# Fitting a minibinder to the pocket and rim of a cupin

The binding site on this cupin type-2 domain-containing protein from Rhodobacterales poses a mixed chemical problem. Its strands form a pocket where aromatic and aliphatic side chains sit beside histidines and glutamates, and the surrounding loops are rich in proline and aspartate. A binder has to cover the greasy surfaces while finding partners for the polar groups it shields from water.

The target sequence: MPKFTPETARTEQNTDGPCGAYEALLFSDSGGLTQFGAFVEILPPGSCSSIRHWHATEDEMIYVLAGEVTVHEGAARYTLSPGEAATFPAGVAEGHYLENAGGAPVRYLVIGTRGMADVVTYPDHDRIVRLTRDPETQDIVSREITTFDGTPAGSPYDPE

The starting minibinder, 81 residues long: MRIRPLKILKVKVEIYDEDGKIDEQIVNAYKYSKKEPYEAFVSSPEGEELPVNLYKDEDDGKLYYDDKYGIELKLTIIEEN

The predicted pose of the binder on its target:
């Protein structure tokens, strides 16, 4: 099994986006893992992991490696320090996202299960995204987006 | 897990039939990972939201699309993020 380091893993990053800047170290993808995703995410101050959402079929958890992150989960708001974790079980309709509300970067491991299909609900944006994945590559190959009443719609990230 | 956009394009979409341009709209195209194409939702004249995969050619910067609906499109990047 190959060894991966921050210098050898595949990466993704941007410096400007709807949730702020981020970097991701794509360890599971680098190693060809297909049954779950695991990557290290680095958020500078002011960035968020995503807009609020929850998954019908994917379990998620995070584990903080350095810095502090704020978790928004339903009406709750709490912080995680290094060595602490949050879990987001599949099918629990409590929308969640992470925020770096501090003054220093935060690093955390993200783990999520991967199935051939999932339904992602965005409760603040009246959007449901139904997605499928390629069974060999695990890349998302389609998204169908509707409002809660089932009307076809654009991305939850569209400006409103 | 990568449900946040990696990159966003603002795209002018012109729809053509045999006689010329019949529609024009501005949409966002979202790329969620390096391996995925950009995806935009284009409104058909009938009001359907059609997912269209867009591919940016790195050499000339132009957008190409999979024509799975039989719709002739002209795509112009207005803004990149």
């Amino acid at each position: 099994m190959p060894k991966f380091t921050p210098e050898t893993a595949r990466t993704e990053q941007n410096t400007d986006g709807p949730c702020g800047a981020y970097e991701a170290l794509l360890f599971s993808d680098s190693g060809g893992l297909t049954q779950f995703g695991a990557f290290v995410e680095i958020l500078p101050p002011g960035s968020c992991s995503s807009i609020r959402h929850w998954h019908a079929t994917e379990d998620e958890m995070i584990y903080v490696l350095a810095g502090e992150v704020t978790v928004h989960e339903g009406a709750a708001r709490y912080t995680l320090s290094p060595g602490e974790a949050a879990t987001f079980p599949a099918g629990v309709a409590e929308g969640h996202y992470l925020e770096n509300a501090g003054g220093a970067p935060v690093r955390y491991l993200v783990i999520g299960t991967r199935g051939m299909a999932d339904v992602v609900t965005y409760p603040d944006h009246d959007r449901i995204v139904r997605l499928t994945r390629d069974p060999e590559t695990q890349d998302i190959v389609s998204r169908e987006i509707t409002t809660f009443d089932g009307t076809p719609a654009g991305s939850p990230y569209d400006p409103e | 897990m990568r449900i946040r956009p990696l990159k966003i394009l603002k795209v002018k979409v012109e729809i053509y039939d045999e006689d010329g341009k019949i529609d024009e709209q501005i949409v966002n195209a979202y790329k969620y990972s390096k391996k995925e194409p950009y995806e935009a939702f284009v409104s058909s004249p009938e009001g359907e939201e059609l997912p269209v995969n867009l591919y940016k050619d790195e050499d000339d910067g132009k957008l190409y699309y999979d024509d799975k609906y039989g719709i002739e499109l002209k795509l112009t990047i207005i803004e990149e993020n």

Every structure and change in binding described here comes from computation, with nothing measured at the bench.

The starting binder reaches into the pocket with its N-terminal loop. Its M1 rests against target F39 and G112, I3 meets target S50 and H53, and R4 forms a salt bridge with target E41. On the rim, binder Y30 lies along target S155, Y157 and D158, while binder F41 covers target I145 and G154. Each design mutates the parent sequence, meaning the best one found up to that point.

## 1. N28→D and K34→R

The variant carrying N28→D and K34→R is predicted to be about as good a binder as the parent sequence. On the binder's second strand, N28 only grazes the target, and aspartate there puts a negative charge near target D158. In the following loop, K34 hydrogen-bonds to target T11 and E12, whereas arginine gives up those bonds and approaches the positive target R10. New backbone hydrogen bonds from binder R2 and I3 may offset these repulsions. Neither mutation is kept.

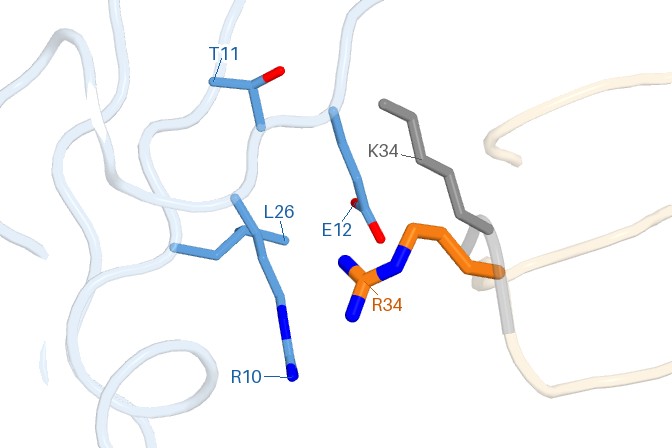
K34→R, with the old side chain in gray, the new one in orange, and target R10, T11, E12 and L26 in blue. Throughout, dashed lines are the polar contacts of just the one model drawn; the text counts only contacts that most of the models share.

## 2. L6→P

Relative to the parent sequence, L6→P leaves the modelled association essentially unaltered. L6, on the first strand, touches target E12 and Q13 and makes a backbone hydrogen bond to target N14. Proline, which has no backbone NH, loses these contacts and leans on target Y157. The pose shifts, and binder M1 gains hydrogen bonds while R4 loses its salt bridge, perhaps an even trade. Leucine stays.

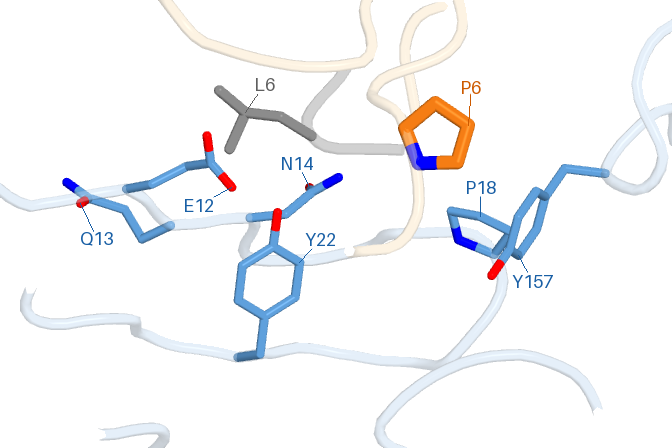
L6→P beside target E12, Q13, N14 and Y157.

## 3. Y30→L

Taken on its own, Y30→L appears to disfavor binding in the prediction. From the second strand, Y30 spreads over target S155, Y157 and D158 and hydrogen-bonds to the last two. Leucine retains only the packing against target Y157. This polar stretch of rim seems to reward tyrosine's broad ring and hydroxyl, so Y30 remains.

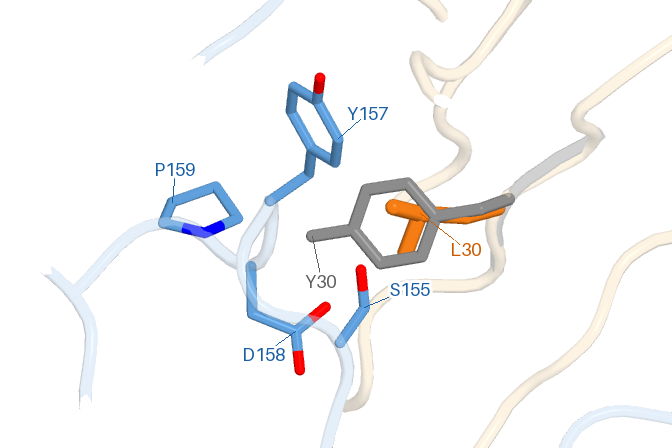
Y30→L against target S155, Y157, D158 and P159.

## 4. I3→P

I3→P, within the binder's N-terminal loop, is predicted to favor binding. Proline keeps the backbone hydrogen bond to target Y157 but gives up isoleucine's contacts with target S50 and H53. The contacts alone do not explain the gain, though proline may stiffen the loop in a useful shape. This design becomes the parent sequence.

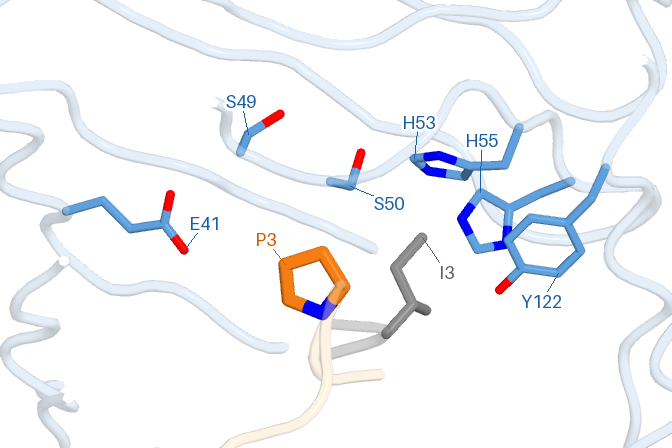
I3→P among target S50, H53, H55 and Y122.

## 5. P3→T and K35→N

With P3→T and K35→N, the variant is a worse predicted binder than the parent sequence. Threonine preserves the backbone bond to target Y157 and adds contact with target H53. At loop position 35, the shorter, neutral asparagine loses lysine's salt bridge to target D139. That lost charge pair is a plausible cause, although the two mutations are not separated. Both are dropped.

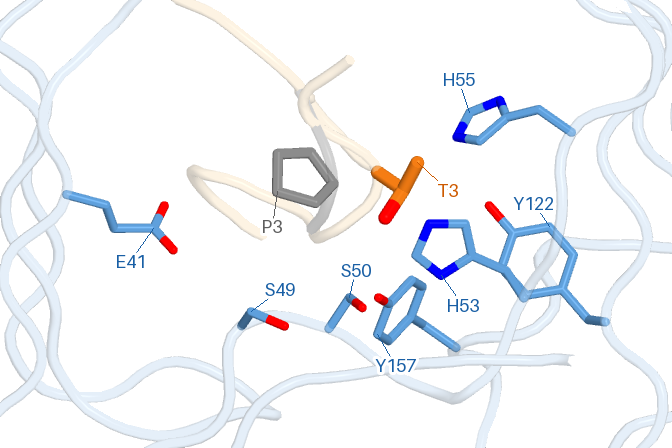
P3→T near target H53, Y122 and Y157.

## 6. R2→S and Y30→Q

Compared with the parent sequence, R2→S with Y30→Q greatly weakens the computed association. Binder R2 forms salt bridges with target E12 and D29, which serine exchanges for contact with target H53 and a hydrogen bond to target Y122. Q30 still touches target S155 and hydrogen-bonds to target D158, but no longer covers target Y157 as tyrosine does. Binder P3 also loses its bond to that residue. Either mutation could be responsible, and neither is kept.

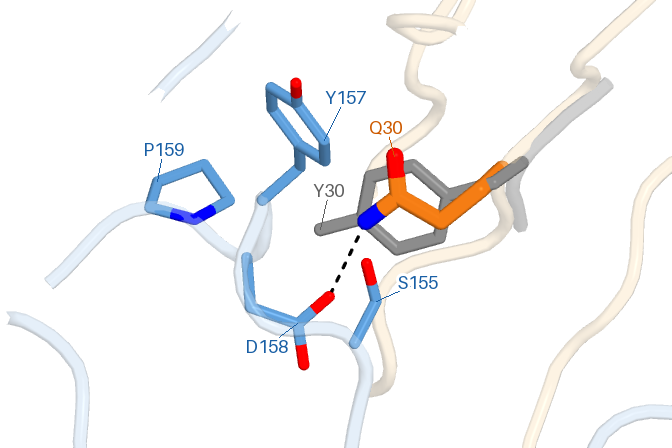
Y30→Q alongside target S155, Y157 and D158.

## 7. N28→H, E36→D and E39→Q

Taken together, N28→H, E36→D and E39→Q appear to disfavor predicted binding strongly. The variant cannot be placed reliably, so only the old contacts offer clues. Binder N28 and E39 hardly reach the target, while loop residue E36 pairs with target R143. Aspartate is one methylene shorter and might fall short of that partner. The parent sequence stands.

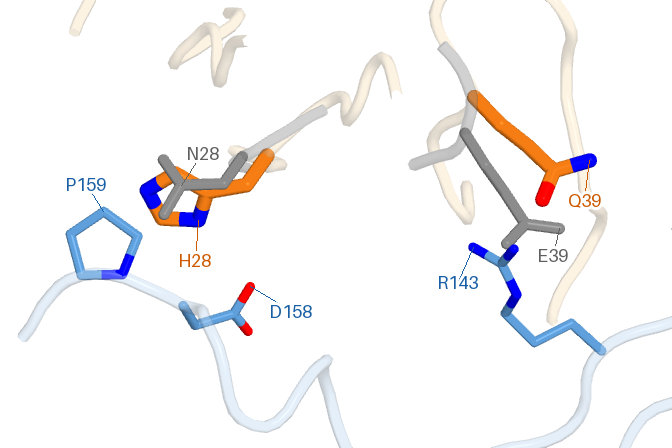
N28→H and E39→Q with target R143, D158 and P159.

## 8. R4→K, F41→Q and K74→R

Introducing R4→K, F41→Q and K74→R into the binder heavily disfavors modelled binding, and the resulting pose is uncertain. In the parent sequence, R4 lies against target C19, Y22 and Y157, pairs with target E41 and hydrogen-bonds to the backbone of target S49. Lysine keeps the charge but lacks the flat guanidinium group that can serve several partners at once. Glutamine also removes the third-strand ring that touches target I145, while K74 has no lasting contact to lose. Positions 4 and 41 are the likelier culprits, and the set is discarded.

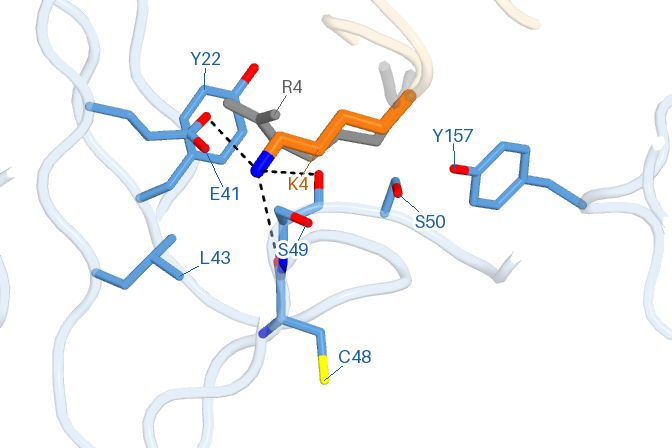
R4→K amid target Y22, E41, S49 and Y157.

## 9. S33→D, K34→H and N81→K

The S33→D, K34→H and N81→K variant is expected to bind less well than the parent sequence. Binder S33 only brushes target E12, and aspartate brings a like charge close to target D29. H34 rests on target R10, without lysine's hydrogen bonds to target T11 and E12. At the binder's C-terminus, position 81 switches its hydrogen bond from target D16 to N14. Repulsion and lost bonds may both contribute, and nothing is carried forward.

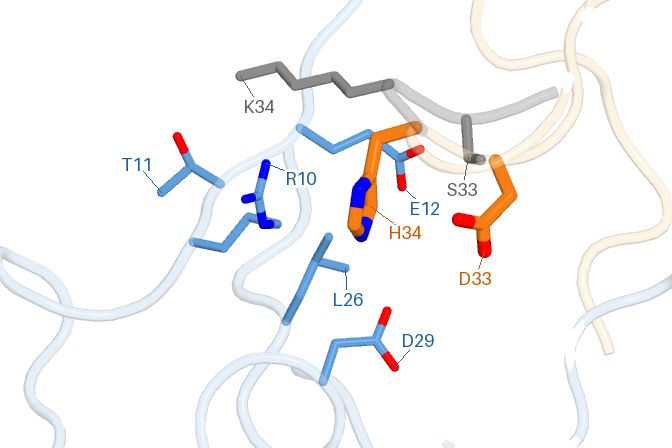
K34→H and S33→D facing target R10, T11, E12 and D29.

## 10. R4→H and K34→F

Relative to the parent sequence, R4→H with K34→F sharply weakens the predicted association. No trustworthy pose emerges. Histidine is shorter than arginine and mostly neutral, making it an unlikely salt-bridge partner for target E41. Phenylalanine puts a nonpolar ring where K34 meets the polar target T11 and E12. Both mutations are set aside.

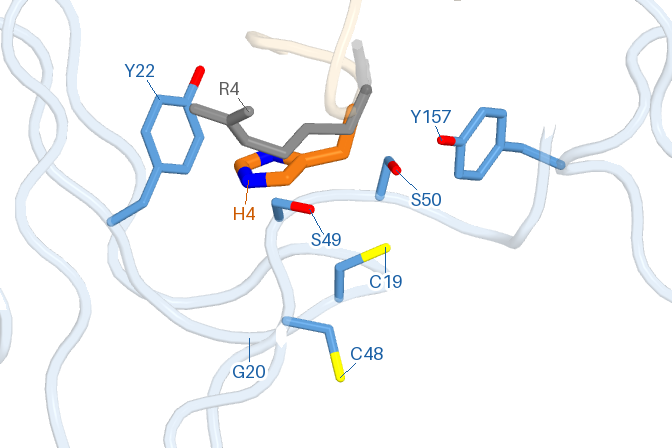
R4→H with target C19, Y22, S49 and Y157.

## 11. R2→H and R4→A

As a pair, R2→H and R4→A appear highly unfavorable to computed binding. The binder's placement is again unresolved. Replacing both arginines removes the charges that pair with target E12, D29 and E41, and alanine is too small to reproduce R4's packing. The design is dropped, like the earlier ones that replace R4, although none of them changes R4 alone.

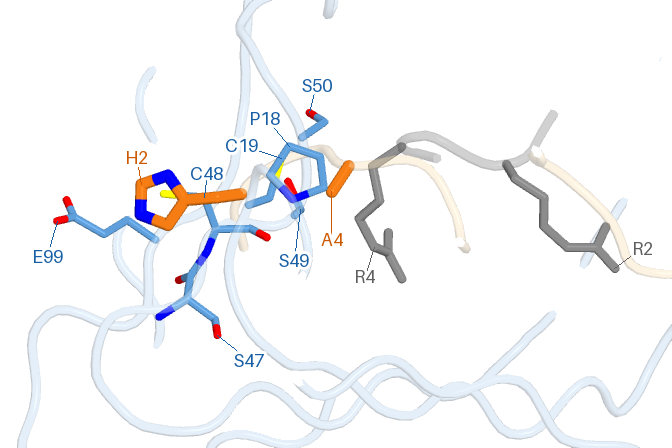
R2→H and R4→A, with the variant laid onto the earlier design's pose, near target P18, C19, S49 and S50.

## 12. I22→V

I22→V, in the binder's second strand, has a roughly neutral influence on predicted binding. Neither residue makes persistent contact with the target, and valine preserves the β-branched shape that suits a strand. The parent sequence keeps isoleucine.

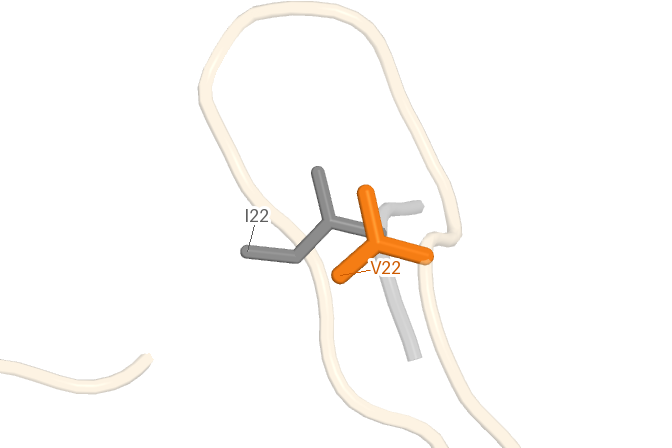
I22→V, with no target residue close enough to be drawn.

## 13. P3→L, L6→M and Y30→L

The variant combining P3→L, L6→M and Y30→L is modelled as a far worse binder than the parent sequence. It adopts a different pose. Position 3 trades its backbone bond to target Y157 for contact with target L131, M6 loses leucine's hold on target E12 through N14, and L30 leaves the loop around target D158. Y30→L is already unfavorable alone and probably contributes here. None of these is retained.

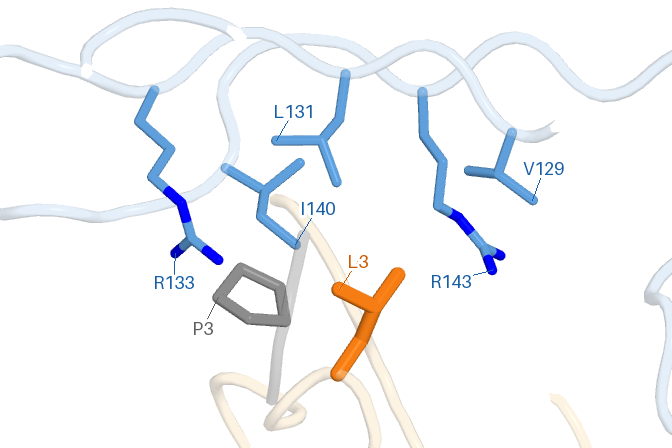
P3→L, with the old binder laid onto the new pose, near target V129, L131 and R133.

## 14. S33→N

Against the parent sequence, S33→N weakens the computed association. Both serine and asparagine merely skim target E12 from this loop. Elsewhere, binder M1 loses contact with target I140 while R2, P3 and R4 gain packing. The contacts give no clear explanation, and serine stays.

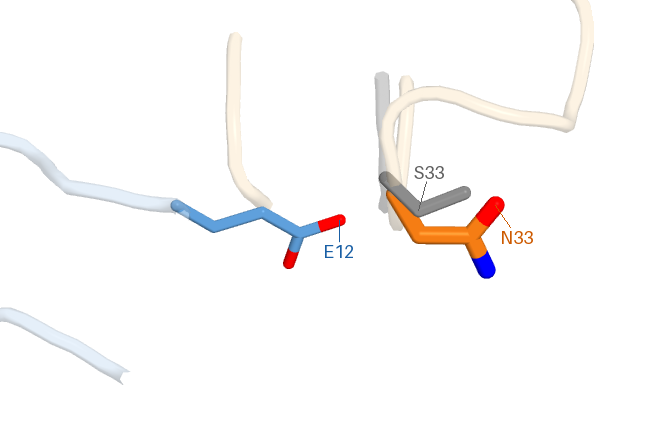
S33→N next to target E12.

## 15. R2→N, P3→T and L6→I

In combination, R2→N, P3→T and L6→I appear to favor binding in the prediction. N2 settles against target I140, giving up arginine's salt bridges but also its closeness to the positive target R114. T3 keeps the backbone bond to target Y157, touches target H53 and adds a backbone bond to target Y122, possibly through the NH that proline lacks. I6 holds on to target E12 and N14 but lets go of Q13. Meanwhile, binder M1 gains packing against target G37, F39 and V110.

The N-terminal loop seems to sit better as a whole. Since P3→T also appears in the weaker prediction for design 5, any benefit from threonine may depend on the accompanying mutations. All three enter the parent sequence.

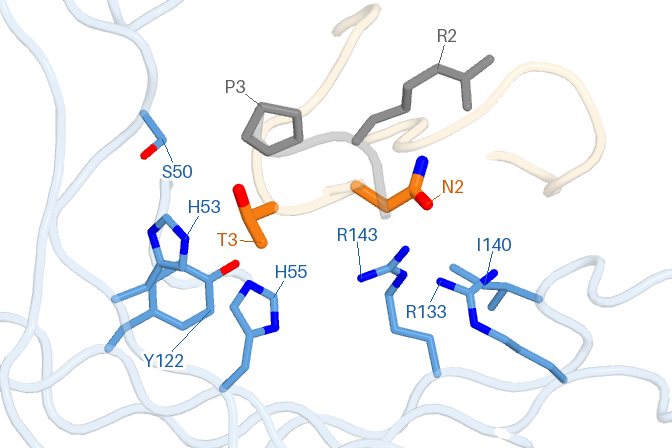
P3→T and R2→N among target H53, Y122, I140 and R143.

## 16. F41→Q

F41→Q, on the binder's third strand, is predicted to disfavor binding. In the current parent sequence, F41 covers target P152, A153 and G154. Glutamine gains a hydrogen bond to the backbone of target A153 but loses contact with P152, and binder M1 slips off target V110. A flat, nonpolar ring apparently suits this patch better than an extra hydrogen bond, so phenylalanine remains.

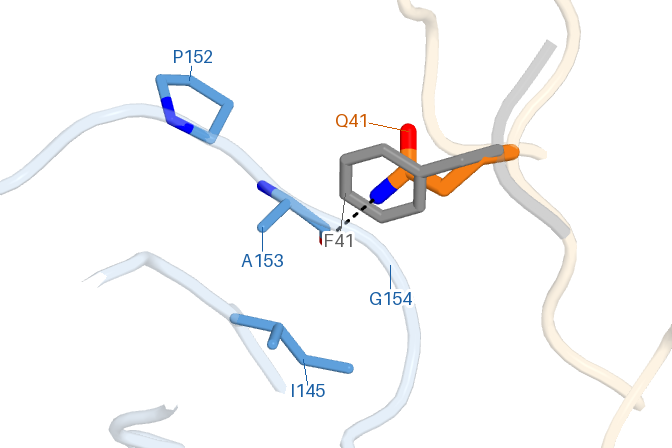
F41→Q over target I145, P152, A153 and G154.

## 17. E39→D and E49→K

The E39→D and E49→K variant is a better predicted binder than the parent sequence. On the third strand, either acid at position 39 only grazes target R143 and I145. On the fourth, E49 skims target P152, and lysine makes no lasting contact. Elsewhere, binder R4 regains contact with target Y157, while I6 loses its backbone bond to target N14. These small changes do not readily explain the gain, although a less negative binder may suit the acidic rim. Both mutations are kept.

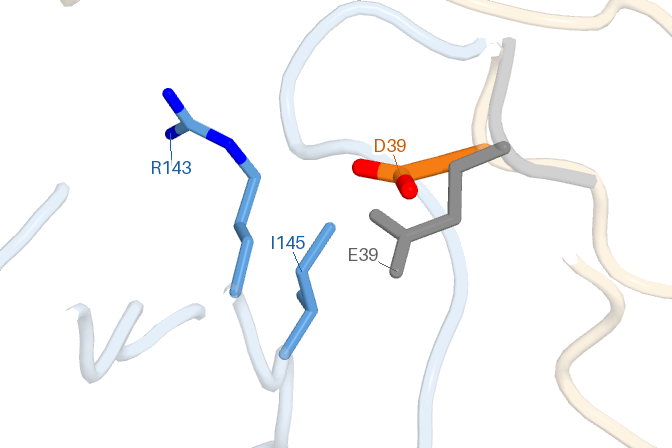
E39→D beside target R143 and I145.

## What this target wants from a binder

Design 17 is the best overall, with predicted binding far better than that of the start. It differs from the starting binder by R2→N, I3→T, L6→I, E39→D and E49→K.

The final sequence: MNTRPIKILKVKVEIYDEDGKIDEQIVNAYKYSKKEPYDAFVSSPEGEKLPVNLYKDEDDGKLYYDDKYGIELKLTIIEEN

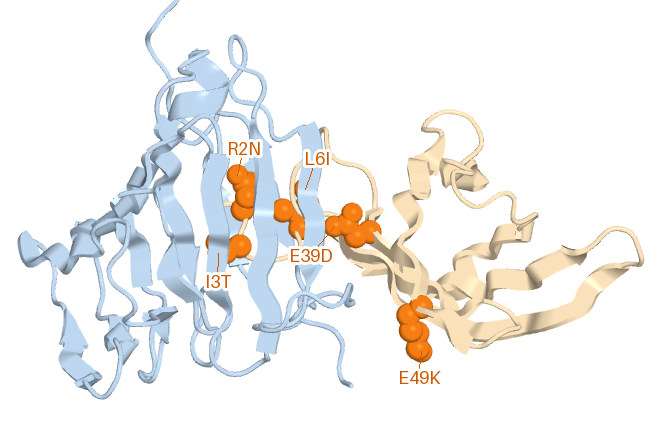
The whole final complex, with the target in pale blue, the binder in pale orange and the side chains that differ from the start as orange spheres.

The predictions favor an N-terminal loop fitted closely into the pocket. Binder M1 supplies a flexible, nonpolar side chain for target F39, V110 and I111. Position 2 can be neutral, and position 3 works largely through backbone hydrogen bonds to target Y122 and Y157, with proline and threonine each appearing in an improved design. Arginine looks preferred at position 4, where it finally bridges target E12 and E41 while lying against target Y22 and Y157. Every design replacing it fares far worse, though always with other mutations present. Binder P5 and I8 add nonpolar cover for target P18.

On the rim, single mutations support aromatic side chains: tyrosine over leucine at binder position 30, and phenylalanine over glutamine at 41. Combined mutations suggest, less firmly, keeping binder K35 opposite target D139 and binder E36 opposite target R143. The predictions argue against shortening those charged side chains, replacing R4 or removing either ring. They also favor leaving binder S33 alone, even though it scarcely meets the target.